Researcher: The target is UDP-N-acetylmuramoyl-tripeptide--D-alanyl-D-alanine ligase from Bacillota, possibly just one domain: MVYNALAGTAVGLALNLTPEQIKAGIEGLTPVSGRNNLIHTEKWTILDDCYNANPVSMCASLDVLSFALGRKVAILGDMGELGEHEKLLHYNVGCHAADAGIDAVFLVGELSRETARGIEAKNPSLTFRHFGSKEELLAALPLLLSKGDSILVKASHFMEFGEIVDYLKNASGFTL

The starting design is a 79-residue minibinder: GDDARRFLRRALRIMERFLEELMEEVRRARKDGGDRDEETRIILWEALVIILRVYDELMEIERGLERQEERRERERERQ

Folding the sequences together gives this model.
């Protein structure tokens, strides 16, 4: 709470914005959707981090997932705008996931193939799978998830992983 | 301008440090166990989730400012 306000104020001061513009920026960052990032459904807990992604927050989100109750599942996609080191950065996220103490990693995206390579290199016994598309992932989810799971969903905005979050929220047809 | 990006990057580093400290508190609460400690872990964990979202939103703003500065540099080089 306090840090959210401080961060928004710092951005406003750095941009020489009016108090009205600062207020709009903070409102745009946090409550515009009105949605809680942590969603408790009858079947599972969803960590909805699908707004965007970068290497720092991806690794931090995996660490946060490791503190959750139940089986810990990460659904990750590509990070955008990383420049010429983008493959290495995805590989390093995979290495971090392998050491984070989570139970399964499901991946979508071309750059996330490097994430899969990082996992395999560091902990090949970790359950992980790369899917060719979001549609293939969604079709497989009934077989991959269990009641009581804590599920992180995270990728850059262009991946539109909100579709996955919506599917998990409305998963009335899942058999447990 | 350039001052906005520098200030924002400093704010992001402060948030990274705060995230690390808060995660350490969650680790301590997890090791202690018990029902009271479990409720504390859940509250701290929920706070971490919110802070991470704000961090990502600020990082996107910083990236947007970087793109604007790169366009301005290209325009100046043409002149």
């Amino acid at each position: 709470m306090v840090y959210n306000a401080l961060a928004g104020t710092a951005v406003g001061l750095a941009l020489n914005l009016t108090p009205e513009q600062i207020k709009a920026g903070i409102e745009g960052l946090t409550p515009v959707s009105g949605r809680n990032n942590l969603i408790h459904t009858e079947k599972w807990t969803i960590l909805d981090d699908c707004y965007n992604a970068n290497p720092v927050s991806m690794c931090a989100s995996l660490d946060v997932l490791s503190f959750a109750l139940g089986r810990k599942v990460a659904i990750l996609g590509d990070m955008g705008e990383l420049g010429e080191h983008e493959k290495l950065l995805h590989y390093n996220v995979g290495c971090h996931a392998a050491d984070a103490g989570i139970d399964a990693v499901f991946l979508v995206g071309e750059l996330s193939r490097e994430t899969a390579r990082g996992i395999e290199a560091k902990n090949p016994s970790l359950t992980f799978r790369h899917f060719g598309s979001k549609e293939e992932l969604l079709a497989a989810l009934p077989l991959l998830l269990s009641k009581g799971d804590s599920i992180l969903v995270k990728a850059s905005h262009f991946m539109e992983f909100g579709e996955i979050v919506d599917y998990l929220k409305n998963a009335s047809g899942f058999t447990l | 301008g350039d001052d906005a990006r520098r200030f924002l990057r400093r704010a992001l580093r402060i948030m990274e440090r705060f995230l690390e400290e808060l995660m350490e508190e969650v680790r301590r609460a997890r090791k202690d166990g018990g029902d009271r400690d479990e409720e504390t872990r859940i509250i701290l964990w929920e706070a971490l989730v919110i802070i991470l979202r704000v961090y990502d939103e600020l990082m996107e703003i910083e990236r947007g400012l970087e793109r604007q500065e790169e366009r301005r540099e290209r325009e100046r080089e043409r002149q």

Where do they meet?

Modeller: The binder's second helix runs from the target's hydrophobic Leu38, Leu47, Val64 and Phe67 toward polar Ser57, Lys154 and Glu81. Its first helix also meets target Phe67. All structures and binding outcomes here are computational estimates, not measurements. Each variant is compared with the reference, the best design so far.

Researcher: What happens with the binder replacements tryptophan 45 to phenylalanine and leucine 52 to asparagine?

Modeller: The variant ranks better and becomes the reference. Phe45 keeps tryptophan's hydrophobic partners on the target but gives up a hydrogen bond to the Val64 backbone. Asn52 stays against target Ala60 and Val64 and adds a hydrogen bond to Ser61, which leucine cannot offer. Either replacement could be responsible.

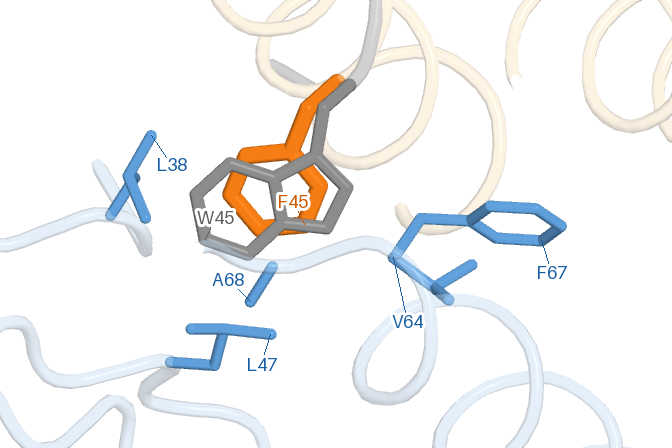
Tryptophan 45 to phenylalanine amid target Leu38, Leu47, Val64, Phe67 and Ala68, with the old side chain gray, the new orange and target residues blue. Throughout, dashed lines are the polar contacts of just the one model drawn; the text follows the consensus of the predictions, so the two can differ.

Researcher: And alanine 11 to glutamine with glutamate 21 to arginine?

Modeller: The predicted effect is positive, and both carry forward. These first-helix positions had no lasting target contact; now Gln11 grazes target Ala7 and Arg21 grazes Ala14. Binder Ile50 also gains contact with target Leu29, so the benefit may be indirect.

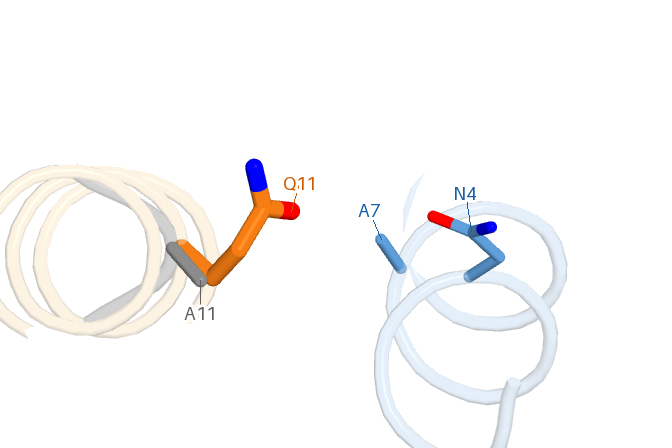
Alanine 11 to glutamine, with target Asn4 and Ala7.

Researcher: What about methionine 15 to glutamine and arginine 30 to glutamate?

Modeller: The ranking holds level, so the reference stays. Position 15 is off the interface either way. Arg30 lies against target Phe67 and hydrogen-bonds to the Ser66 backbone, while glutamate only brushes Phe67. That bond appears dispensable, at least in this pairing.

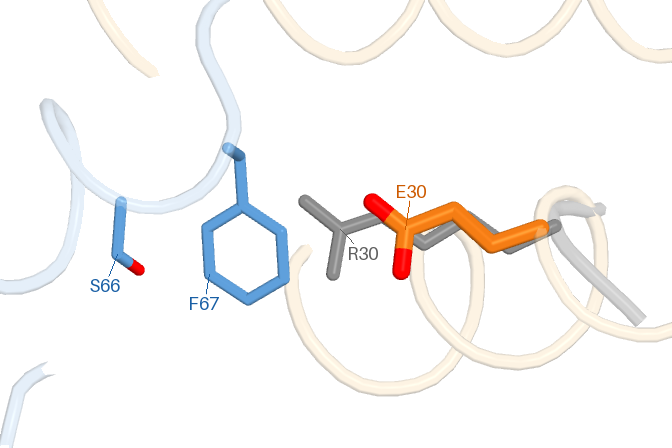
Arginine 30 to glutamate, with target Ser66 and Phe67.

Researcher: Aspartate 56 to asparagine?

Modeller: It ranks about the same and is not kept. Binder Asp56 forms a salt bridge with target Lys154 but sits near the like-charged Asp49. Neutral asparagine touches both only lightly, so lost attraction and relieved repulsion may cancel.

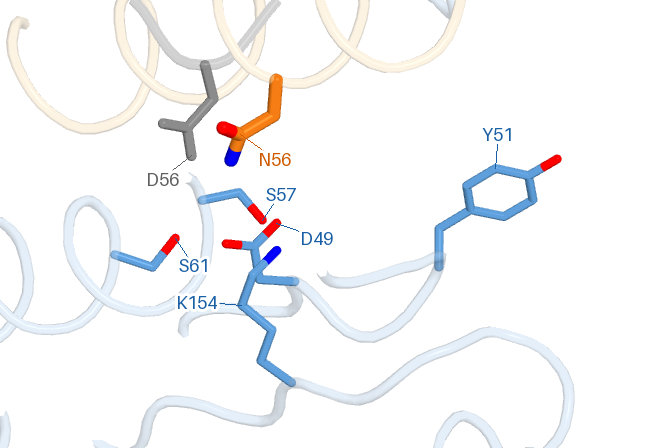
Aspartate 56 to asparagine, with target Asp49, Ser57, Ser61 and Lys154.

Researcher: How do valine 49 to proline and arginine 53 to tyrosine fare?

Modeller: Far worse, with no reliable placement of the binder. In the reference, Val49 rests on target Leu38, and Arg53 hydrogen-bonds to target Ser33 and the Arg35 backbone. Proline could disrupt the second helix, and tyrosine may not reproduce arginine's bonding, but their effects cannot be separated.

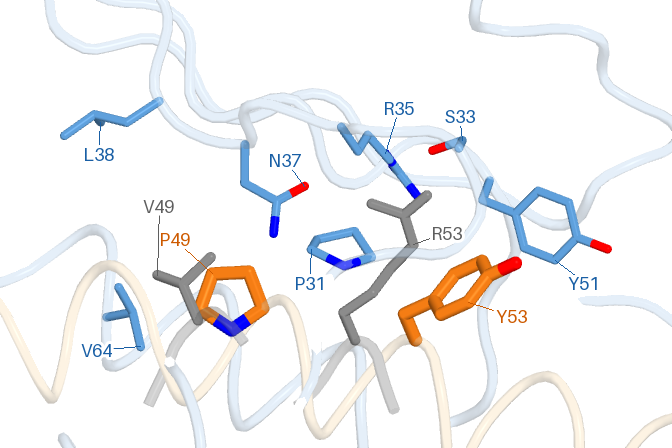
Valine 49 to proline and arginine 53 to tyrosine, with target Pro31, Ser33, Arg35, Asn37 and Leu38.

Researcher: Glutamate 25 to tyrosine with leucine 48 to phenylalanine?

Modeller: The predicted effect is strongly negative, and the binding arrangement becomes uncertain. Glu25 has no stable target contact in the reference, whereas Leu48 sits against target Phe67. A larger ring may crowd that spot, though Tyr25 could also be responsible.

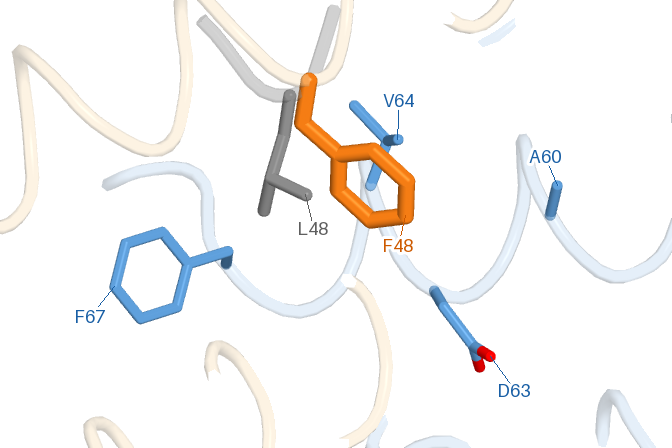
Leucine 48 to phenylalanine, with target Ala60, Asp63, Val64 and Phe67.

Researcher: What comes of arginine 36 to isoleucine and arginine 63 to lysine?

Modeller: This variant ranks far worse. Ile36, in the binder's loop, gains only a faint touch on target Phe67. Lys63 keeps arginine's charge but loses its contact with target Asn54. Binder Arg27, Phe45 and Met59 also lose contacts, suggesting a wider disturbance whose source is unclear.

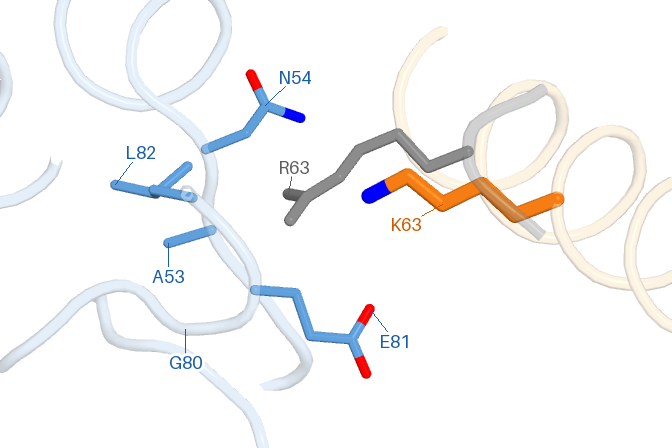
Arginine 63 to lysine, with target Asn54, Gly80 and Glu81.

Researcher: Phenylalanine 45 to tyrosine, plus isoleucine 50 to valine?

Modeller: The pair ranks worse. Tyr45 loses target Leu47, perhaps because a hydroxyl suits that hydrophobic patch poorly. The shorter Val50 loses target Ile26 and only skims Leu29. Both reduce nonpolar contact, so either might explain the drop.

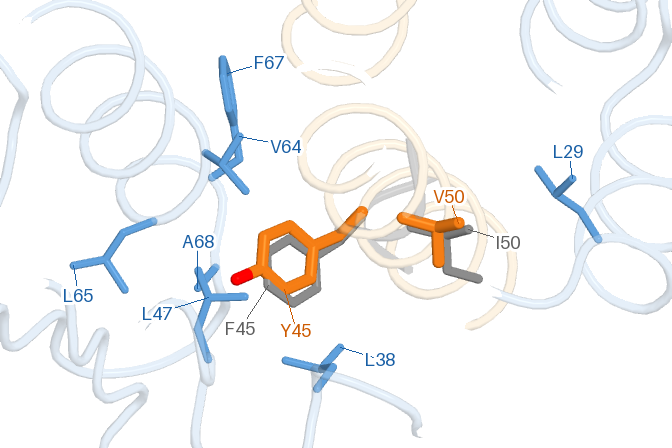
Phenylalanine 45 to tyrosine and isoleucine 50 to valine, with target Leu29, Leu38, Leu47, Val64 and Phe67.

Researcher: And arginine 21 to glutamate with glutamate 57 to isoleucine?

Modeller: Here the predicted effect is negative. Binder Glu57 hydrogen-bonds to the target's Ser33 side chain and the Val32 and Ser33 backbone. Isoleucine cannot, and it loses touch with that loop. Position 21 also gives up its light contact with target Ala14, and the binder shifts. The lost bonds are a plausible cause, but are not isolated.

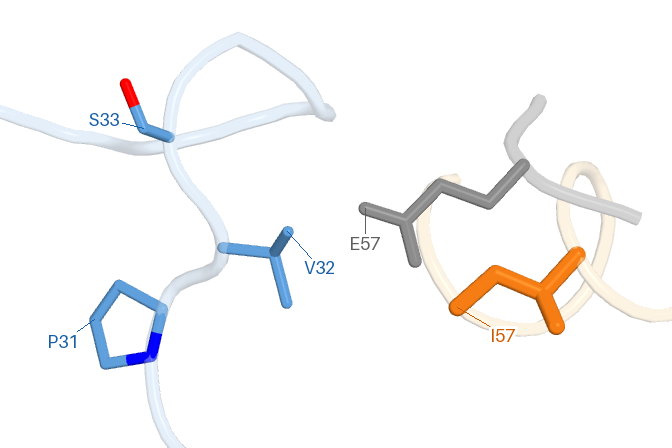
Glutamate 57 to isoleucine, with target Pro31, Val32 and Ser33.

Researcher: Valine 26 to threonine and glutamate 46 to valine?

Modeller: Together they rank worse. Thr26 still meets target Phe67, but brings a hydroxyl to a nonpolar contact. Val46 retains glutamate's glancing contact with target Leu38 and loses His40. The binder moves, and its Ile50, Ile51 and Arg53 lose packing, which may matter more than the local changes.

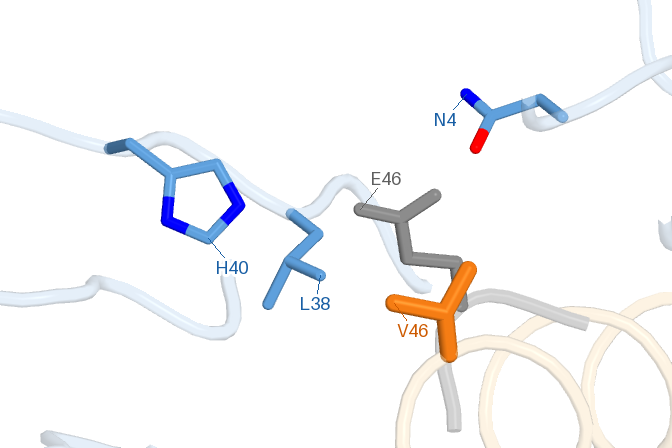
Glutamate 46 to valine, with target Leu38 and His40.

Researcher: What about phenylalanine 7 to leucine with methionine 59 to phenylalanine?

Modeller: That also ranks below the reference. Leu7 loses phenylalanine's contact with target Tyr3. Phe59 meets target Asn54 instead of methionine's partners, Val56 and Ser57. A flexible chain may fit there more easily than a rigid ring, although either loss could count.

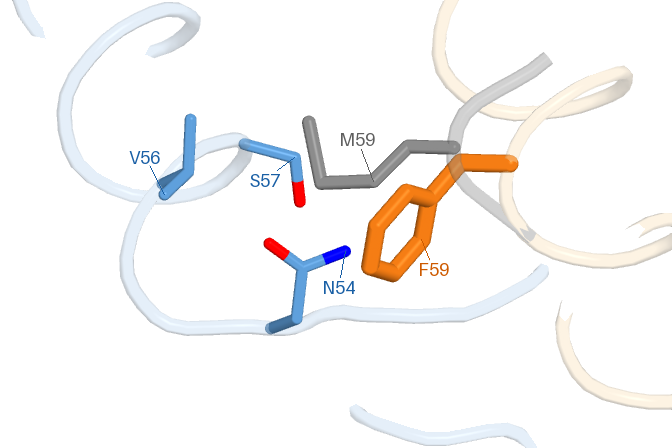
Methionine 59 to phenylalanine, with target Asn54, Val56 and Ser57.

Researcher: Leucine 8 to isoleucine and alanine 47 to isoleucine?

Modeller: The predicted effect is neutral, and neither is kept. Ile8 loses leucine's contact with target Tyr3. Ile47 settles against target Pro19, Ile22 and Lys23, where alanine hardly reaches the surface. These may offset each other, or both may matter little.

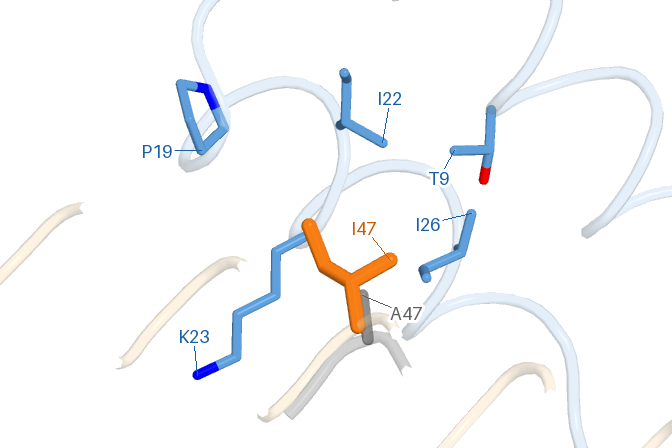
Alanine 47 to isoleucine, with target Pro19, Ile22, Lys23 and Ile26.

Researcher: Valine 26 to methionine on its own?

Modeller: It ranks better and gives a new reference. Both side chains contact target Phe67, and binder Ile51 actually loses target Ile26, so the contacts don't explain the gain. Methionine's longer, flexible chain may simply fit the aromatic ring more closely.

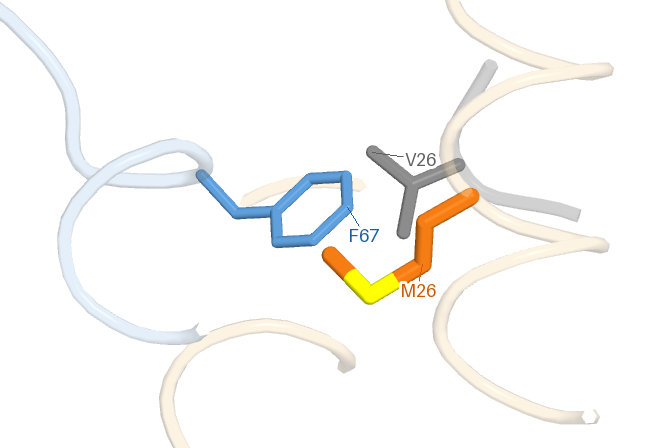
Valine 26 to methionine, with target Phe67.

Researcher: Valine 54 to isoleucine?

Modeller: The ranking is essentially unchanged, and valine stays. Ile54 rests against target Leu29, whereas valine only grazes Val2 and Pro31. The added hydrophobic contact brings no clear predicted benefit.

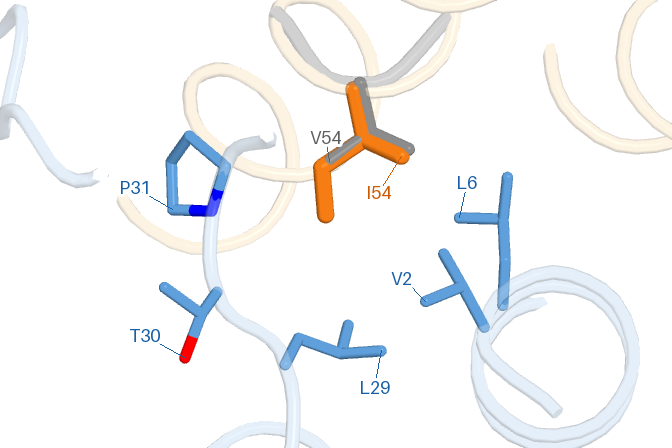
Valine 54 to isoleucine, with target Val2, Leu29 and Pro31.

Researcher: Methionine 26 to valine, together with isoleucine 50 to leucine?

Modeller: The predicted effect is negative. Leu50 reaches target Ile26 and Pro31, while Ile50 has no persistent contact in this reference. Val26 still meets target Phe67, but this undoes a replacement that helps on its own, making it the likelier cause.

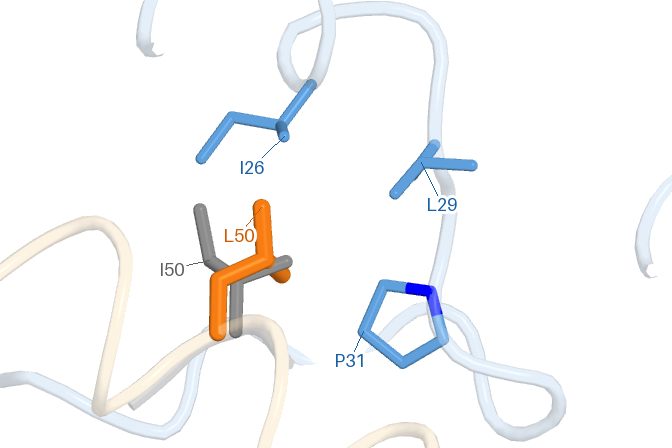
Isoleucine 50 to leucine, with target Ile26, Leu29 and Pro31.

Researcher: Alanine 47 to leucine?

Modeller: It ranks level with the reference and is set aside. Leucine contacts target Ala10 and Ile26, where alanine just brushes Ile26, and the binder shifts. As with isoleucine, extra bulk here seems tolerated without being rewarded.

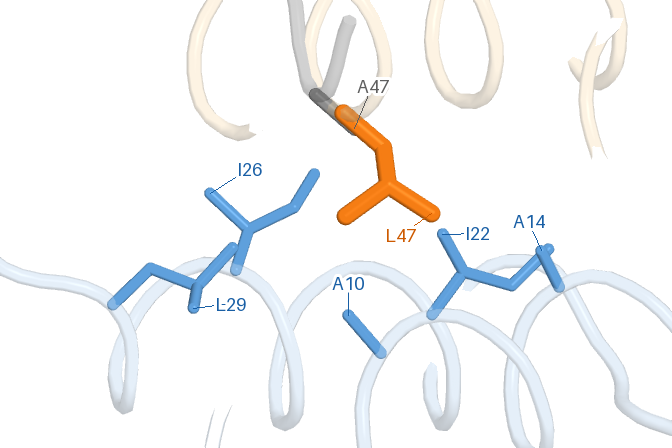
Alanine 47 to leucine, with target Ala10, Ile22 and Ile26.

Researcher: Threonine 40 to arginine?

Modeller: There is no clear change in rank, so threonine remains. Arginine trades a slight contact with target Pro19 for hydrogen bonds to the Ala14 and Leu17 backbone. The binder also shifts, so the new bonds may come at a cost elsewhere.

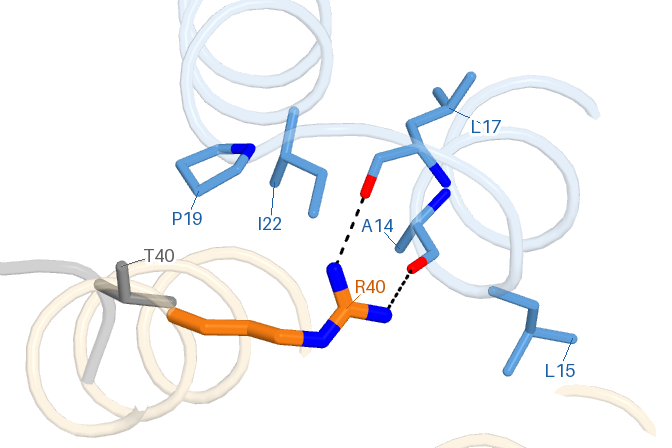
Threonine 40 to arginine, with target Ala14, Leu17 and Pro19.

Researcher: And leucine 12 to isoleucine with glutamate 25 to arginine?

Modeller: This variant ranks better, and both are kept. Position 12 stays off the interface. Arg25 donates a hydrogen bond to the target's Leu17 backbone, where glutamate had no lasting contact, and binder Val54 gains target Tyr3. The bond may help, but it is not isolated, and Arg40 reaches the same backbone without benefit.

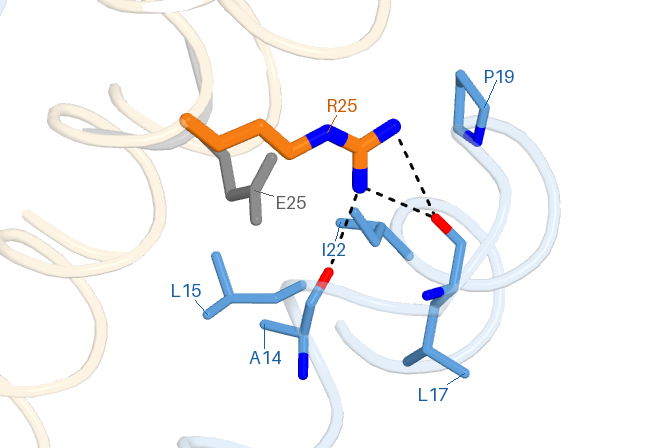
Glutamate 25 to arginine, with target Ala14, Leu17 and Pro19.

Researcher: Which design is best overall?

Modeller: That last variant, which ranks far better than the start and has a confidently predicted interface. It carries Gln11, Ile12, Arg21, Arg25, Met26, Phe45 and Asn52: GDDARRFLRRQIRIMERFLERLMERMRRARKDGGDRDEETRIILFEALVIINRVYDELMEIERGLERQEERRERERERQ

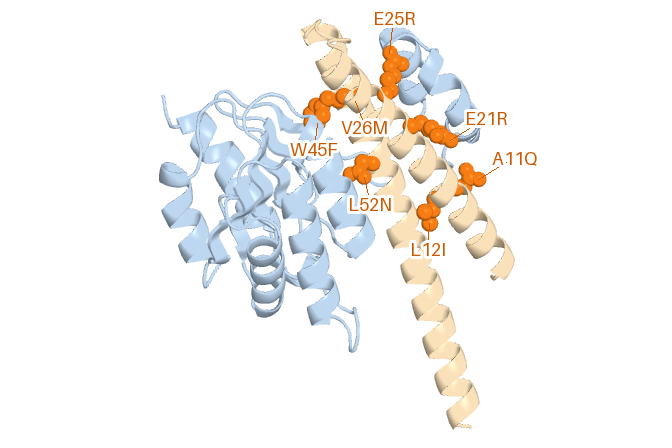
The final complex, with the target pale blue, the binder pale orange and side chains that differ from the start as orange spheres.

Researcher: What does this target want from a binder?

Modeller: The predictions favor nonpolar side chains around target Phe67 and Val64: binder Phe45, which also reaches Leu38 and Leu47, alongside Leu48 and Met26. Only methionine 26 shows a benefit in isolation.

Further along, they favor hydrogen-bonding partners. Binder Asn52 meets target Ser61, Arg53 and Glu57 engage the loop around Ser33, and Arg63 reaches the Gly80 and Glu81 backbone. On the first helix, Arg25 meets the target's Leu17 backbone. Binder position 56 accepts aspartate or asparagine, while extra hydrophobic bulk at 47 or 54 earns nothing clear.

The predictions argue against proline within the second helix, aromatic rings at binder 48, 53 or 59, hydroxyls at 26 or 45, and giving up Glu57 or Arg63. Each warning comes from paired replacements, so it applies most firmly to the combination tried.